User: The target is a bacterial VRR-NUC domain-containing protein: MPGLERDATRWGRRTVTASRCPDDRISEKAFSQLVVDLAHLLGWSVYRTWLSVRSPAGFPDLVLAKPGRPLILAELKSERGRLSPAQEQWLAVLRQVPGIAVFVWRPSDWDAIVAVLQGVGDGAAP

The starting nanobody is: QVQLQESGGGLVQPGGSLRLSCAASGSISSIKQMGWYRQVPGKERELVATILSTGGTQFADSARGRFTISRGNAKNTVYLQMNNLKPEDTAVYYCWSLSRSGGLSRTWGQGTQVTVSS

Predicted structure:
Amino acid sequence: MPGLERDATRWGRRTVTASRCPDDRISEKAFSQLVVDLAHLLGWSVYRTWLSVRSPAGFPDLVLAKPGRPLILAELKSERGRLSPAQEQWLAVLRQVPGIAVFVWRPSDWDAIVAVLQGVGDGAAP
Amino acid sequence: QVQLQESGGGLVQPGGSLRLSCAASGSISSIKQMGWYRQVPGKERELVATILSTGGTQFADSARGRFTISRGNAKNTVYLQMNNLKPEDTAVYYCWSLSRSGGLSRTWGQGTQVTVSS
Repeated sequence: MPGLERDATRWGRRTVTASRCPDDRISEKAFSQLVVDLAHLLGWSVYRTWLSVRSPAGFPDLVLAKPGRPLILAELKSERGRLSPAQEQWLAVLRQVPGIAVFVWRPSDWDAIVAVLQGVGDGAAP
Repeated sequence: QVQLQESGGGLVQPGGSLRLSCAASGSISSIKQMGWYRQVPGKERELVATILSTGGTQFADSARGRFTISRGNAKNTVYLQMNNLKPEDTAVYYCWSLSRSGGLSRTWGQGTQVTVSS
């Protein structure tokens, strides 16, 4: 009868939290600096909003500008970092603004970040 | 885990050349990108050159036209050819890699000293 399952499933009912960052995972701070370094190398002007005394709460971390390219506003998060309510409110507004590109970038997005910053989205040869 | 070993640093006169090598070992199939940083004492590390995941190479303005970056045939070694060296190129040069094996991780080499002395 199926009412008495005393197998090792007490192990299967345990919630495994994967909230902890492994020792070899890049931190949000290191990730942010990596994005900034790459953007500079690829010819972007970079504004870090957290260096501004007048930056409002929740505005994206980076503003990236390059002639001939849409303005980029990017929120940088660790892989498991959550957006604050203020960040979500800003992103919702900014995504409705025509002519700009708005991102939430995490380390898992690295290849996409590189492609965006290079402008390789239409199949151009290297 | 990836380990990086630099070589090729040294003392050179202005106008001279050096070739840095970076050999990767360990979990090299997970490497997505490699490049070179440098650090002048008292300053932050500066990204100097990289081979991007798309295959393109990029250089800091201070290195453009003088430095080239390439990969060896096995793709686990990266070379930085530095020509027409100037005293302001004096720094510790660090090989650097990004790996993905579930999560993104960054590995540094031990650093190799480049000294350009007038």

Reply: All structures and outcomes here are computed, so each verdict reflects a prediction and not an experiment.

User: Numbering each chain sequentially, what does L52I in the binder's CDR2 do?

Reply: It gives a poorer predicted binder. Leu52 rests against the target's Val114 and Gln118, whereas isoleucine makes no lasting contact, perhaps because it branches nearer the backbone. Binder Arg100 also loses its hydrogen bond to the backbone of target Pro107.

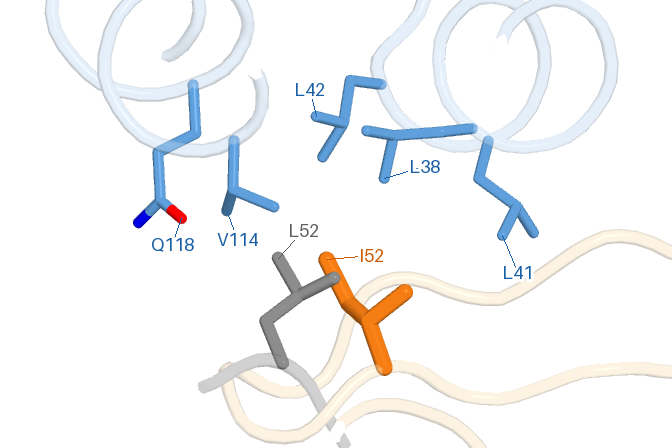
L52I, with the old side chain gray, the new orange, and target residues including Val114 and Gln118 blue. These views use one predicted model apiece and draw its polar contacts as dashes; the text counts only contacts that most of the models share.

User: What about T54Q in CDR2, with L98F and R106I in CDR3?

Reply: The modelled interface deteriorates. Position 54 loses its hydrogen bond to target Gln118, Phe98 adds target Ile26 to its partners Leu34 and Trp110, and position 106 stays peripheral. The binder shifts: its Arg45 gains a salt bridge to target Asp37, but Arg100 loses its backbone bond and Leu104 leaves target Trp110.

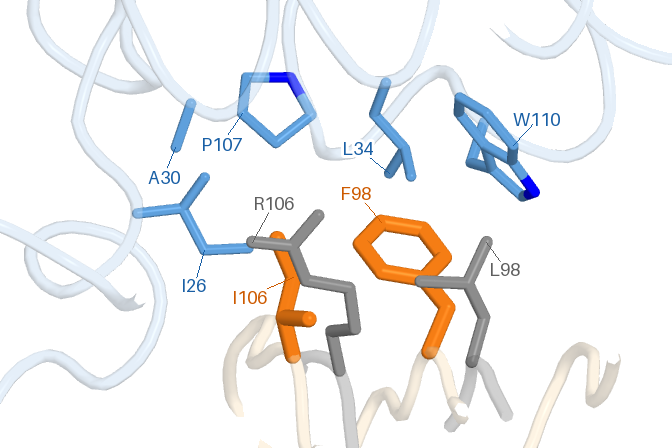
L98F and R106I near target Ile26, Leu34 and Trp110.

User: And F59Y in CDR2?

Reply: This is a poorer predicted binder. Either ring only grazes target Leu41, so the contacts don't explain why.

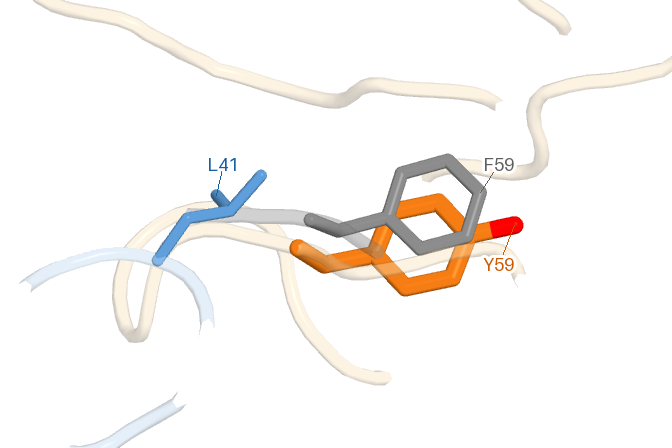
F59Y beside target Leu41.

User: How do L52R, T54L and, in CDR3, L104Q fare?

Reply: The modelled interface deteriorates sharply, and the binder cannot be placed reliably. Leu104 normally nestles against the target's Ile26, Pro107 and Trp110, a greasy patch that may suit glutamine poorly. Both CDR2 mutations also replace contacting residues, so the cause is unresolved.

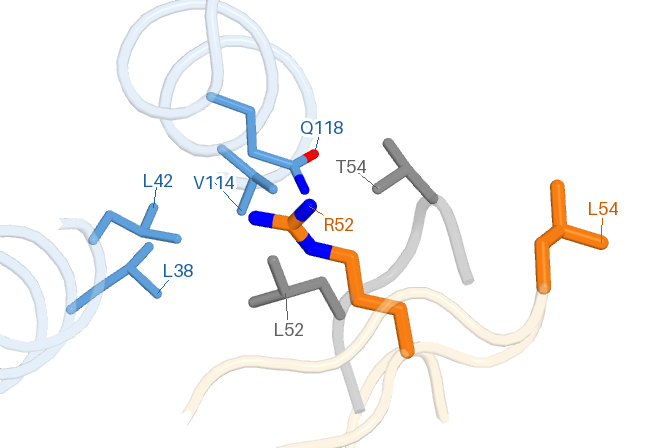
L52R and T54L overlaid on the earlier pose, near target Val114 and Gln118.

User: What does L98V do alone?

Reply: It makes a far poorer predicted binder, with no trustworthy placement. Valine is probably too short to span target Leu34 and Trp110 as leucine does.

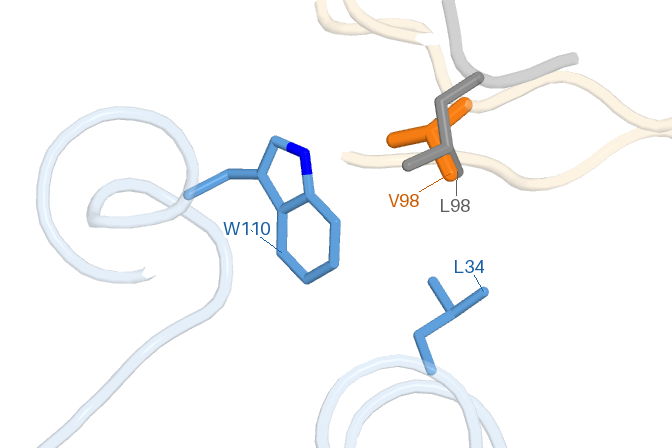
L98V with target Leu34 and Trp110.

User: Suppose the step is R100H, L104I and R106K.

Reply: Predicted binding is much poorer, and the pose is uncertain. Histidine is unlikely to preserve Arg100's salt bridge to target Asp111, and isoleucine reshapes the well-packed position 104, but neither effect is isolated.

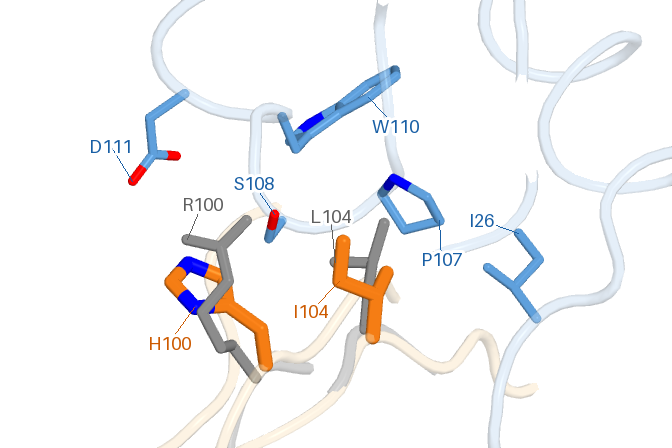
L104I and R100H overlaid on the earlier pose, near target Ile26, Trp110 and Asp111.

User: And R100L, L104I and R106H?

Reply: Again the modelled interface deteriorates greatly, leaving no dependable contacts to read. Leucine cannot supply Arg100's polar bonds, though L104I, shared with the previous step, is equally suspect.

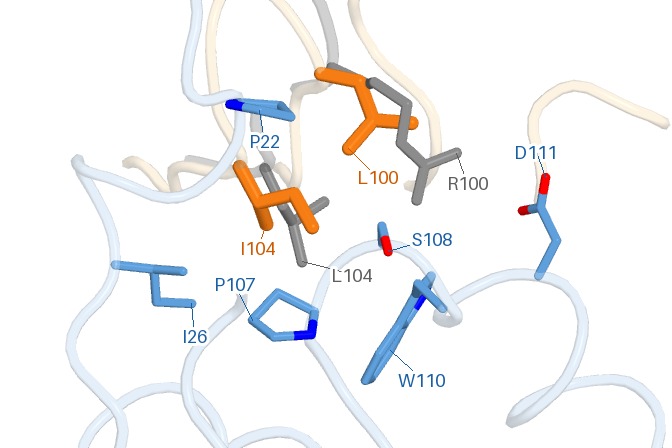
L104I and R100L near target Ile26, Pro107 and Asp111.

User: What about Q33L in CDR1, with L98Q and L104Y?

Reply: That is a far poorer predicted binder, without a settled pose. It removes binder Gln33's hydrogen bond to target Trp110, makes one neighbouring leucine polar and enlarges the other, plausibly disrupting the fit around that tryptophan.

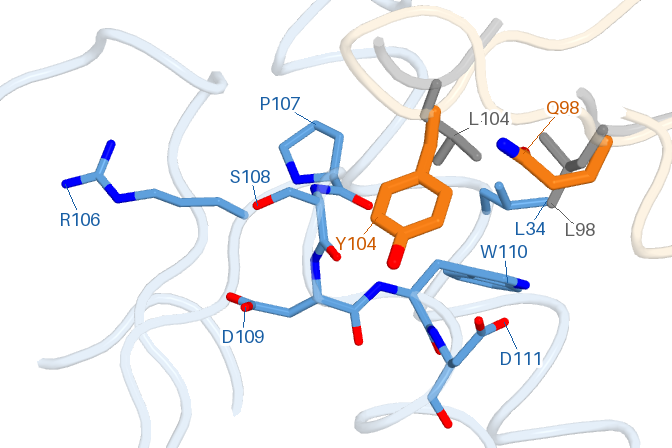
L104Y and L98Q overlaid on the earlier pose, near target Leu34, Pro107 and Trp110.

User: How does K32S in CDR1 compare?

Reply: The modelled interface deteriorates. Lys32 brushes target Asp111, while serine holds no contact; the binder shifts and its Arg100 loses the bond to target Pro107. A positive charge near Asp111 may matter despite the light contact.

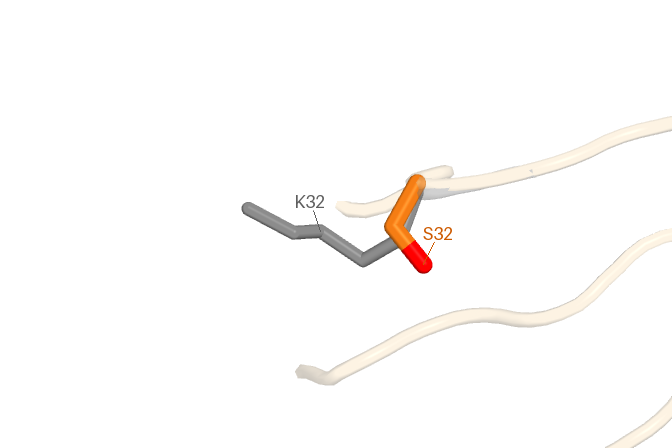
K32S, with the old binder overlaid on the new pose and no target residue close enough to draw.

User: And Q33R?

Reply: The result is a much poorer predicted binder that cannot be positioned with confidence. Binder Gln33 both touches and hydrogen-bonds to target Trp110, and the longer, charged arginine presumably fits badly there.

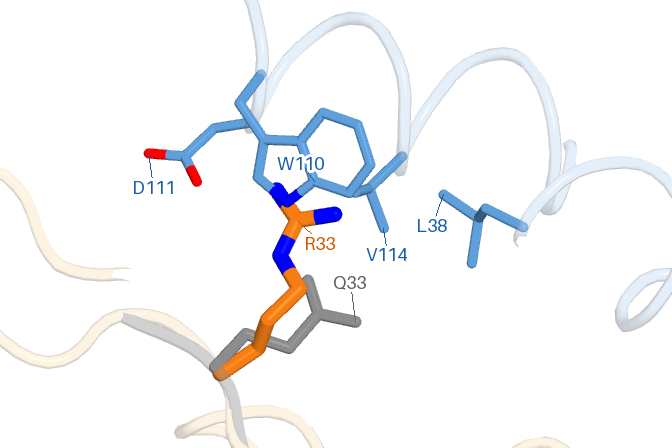
Q33R overlaid on the earlier pose, near target Trp110, Asp111 and Val114.

User: What follows from T54F, R100I and L104F?

Reply: The modelled interface deteriorates severely, with no reliable arrangement. The polar side chains that bond to target Gln118, Pro107 and Asp111 are gone, and a ring may crowd Leu104's site. The starting design remains the incumbent.

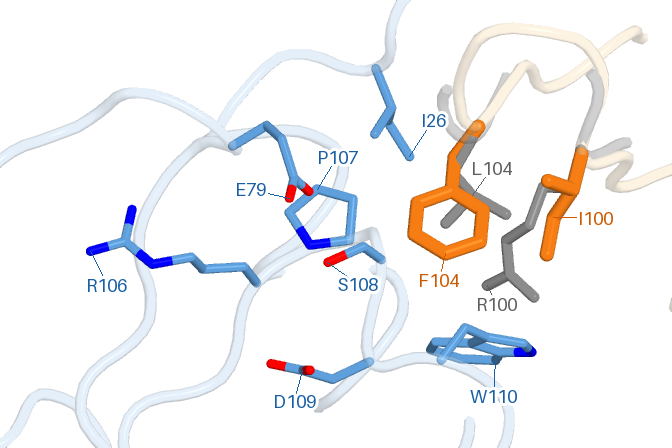
L104F and R100I overlaid on the earlier pose, near target Ile26, Pro107 and Trp110.

User: What does L52F do?

Reply: It gives a better predicted binder, which becomes the incumbent. Phe52 keeps leucine's packing against target Val114, though not against Gln118. A flat ring may cover that hydrophobic spot better, but the contacts alone don't explain the gain.

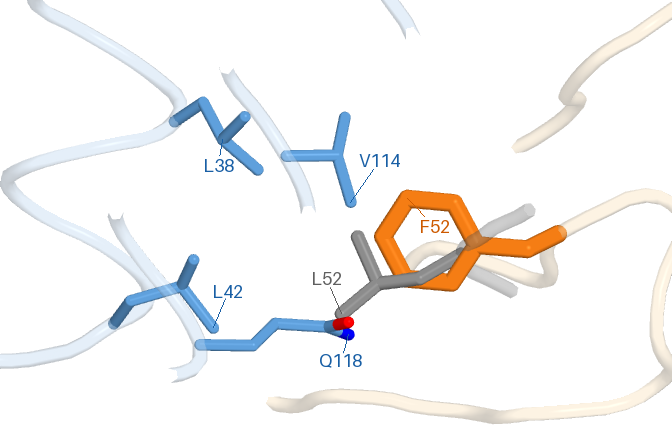
L52F near target Leu38, Leu42, Val114 and Gln118.

User: From there, what about G56I in CDR2, with R100D and R106Q?

Reply: The modelled interface improves, and all three mutations carry forward. Ile56 now lightly reaches target Gln118, and Gln106 lies against target Ile26, where arginine only skimmed Ala30. Asp100 gives up the incumbent's contacts with target Pro107 and Ser108, so Arg100 is dispensable in this combination. No single mutation can be credited.

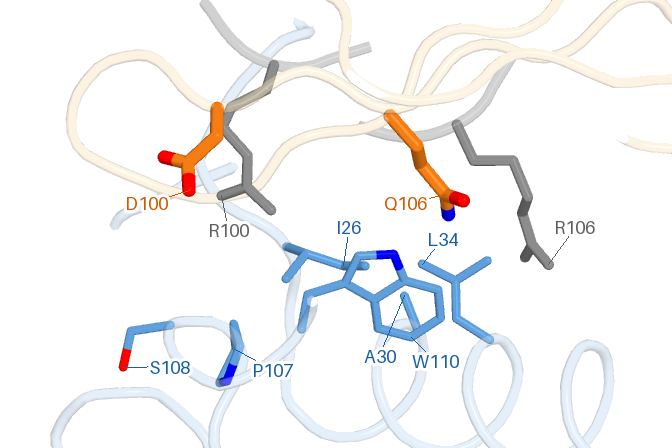
R106Q and R100D near target Ile26, Ala30, Pro107 and Ser108.

User: How about F52V, with W96S and L104M in CDR3?

Reply: This is a far poorer predicted binder than the incumbent. Val52 and Ser96 lose the aromatic contacts with target Val114 and Leu34, the pose moves, and binder Tyr37 stops packing against target Asp37. Met104 retains leucine's contacts, which suggests the missing rings matter more.

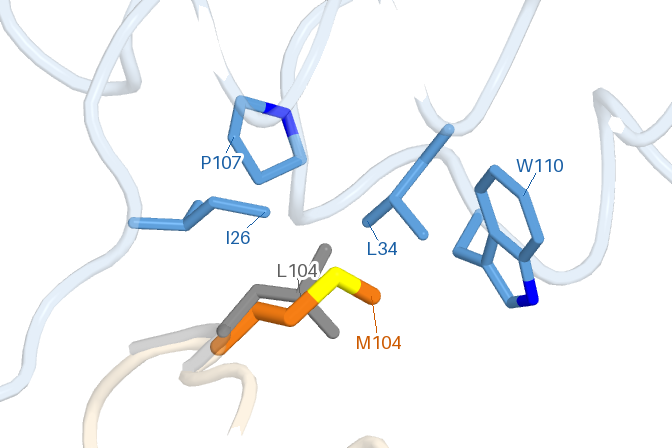
L104M, with the old binder overlaid on the new pose, near target Ile26, Pro107 and Trp110.

User: And F59I, W96G and Q106R?

Reply: The modelled interface deteriorates drastically, and placement becomes uncertain. Glycine removes Trp96's cover over target Leu34, and Gln106, which contacts target Ile26, is replaced. The tryptophan is again a suspect, though never changed alone.

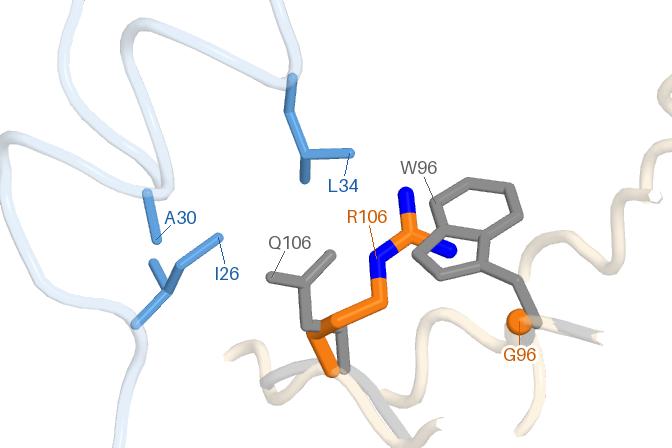
Q106R and W96G overlaid on the earlier pose, near target Ile26, Ala30 and Leu34.

User: What about T50M and F52I in CDR2, with G102L in CDR3?

Reply: They make a much poorer predicted binder. Met50 gains packing against target Leu38 and Leu41, as does binder Gln33 against target Trp110, while position 102 still only grazes target Arg25. Ile52, however, scarcely reaches target Val114. As with L52I and F52V, a beta-branched residue seems ill suited here.

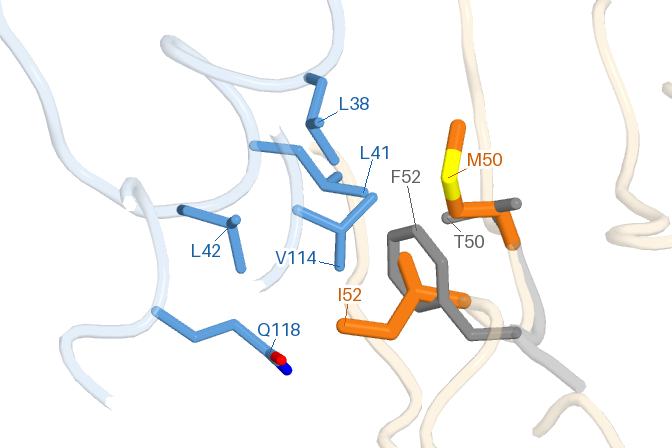
F52I and T50M, with the old binder overlaid on the new pose, near target Leu38, Leu41 and Val114.

User: And M34I in CDR1, Q58F in CDR2 and S101R in CDR3?

Reply: The modelled interface improves, making this the incumbent. Gln58 touched target Leu42, whereas Phe58 spreads across Leu41, Leu42 and Gln118. The binder shifts, its Gln106 replacing Leu98 against target Leu34. Binder positions 34 and 101 make no stable contact before or after, so the ring is a plausible cause, but it is not isolated.

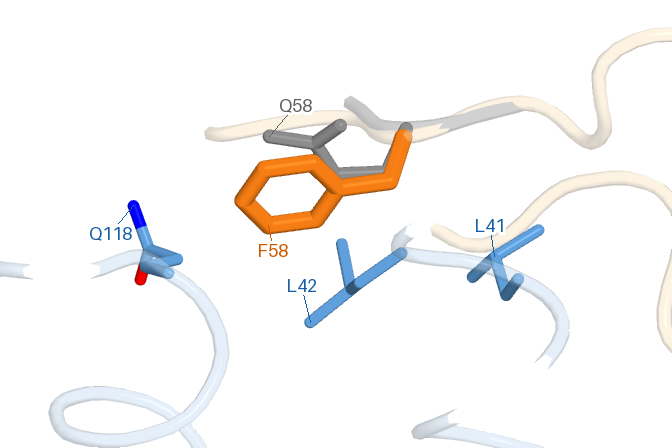
Q58F, with the old binder overlaid on the new pose, near target Leu41, Leu42 and Gln118.

User: Which design is best overall?

Reply: The incumbent, carrying M34I, L52F, G56I, Q58F, R100D, S101R and R106Q, is a far better predicted binder than the start, with a confidently modelled interface: QVQLQESGGGLVQPGGSLRLSCAASGSISSIKQIGWYRQVPGKERELVATIFSTGITFFADSARGRFTISRGNAKNTVYLQMNNLKPEDTAVYYCWSLSDRGGLSQTWGQGTQVTVSS

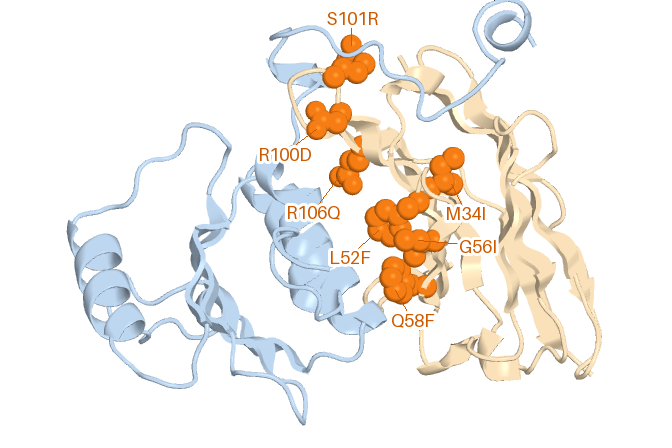
The final complex, with the target pale blue, the binder pale orange and mutated side chains as orange spheres.

User: What does this target want from a binder?

Reply: The predictions favor hydrophobic cover for its helices: aromatics at binder positions 52, 58 and 96, facing target Val114, the Leu41 and Leu42 pair, and Leu34, respectively. Target Trp110 takes packing from binder Leu98 and Leu104 and a hydrogen bond from the neutral binder Gln33.

Polar contacts complete the modelled interface. Framework Tyr37 and Arg45 bond to target Asp37, with Leu47 packed alongside, and binder Lys32 pairs with target Asp111. The binder's backbone at Gly102 and Leu104 hydrogen-bonds to the target's loop at Arg25 and Ile26.

The predictions disfavor beta-branched residues at binder position 52, valine at 98, arginine at 33, serine at 32 and tyrosine at 59. Shrinking Trp96 or replacing Leu104 also looks risky, although that evidence comes only from combined mutations.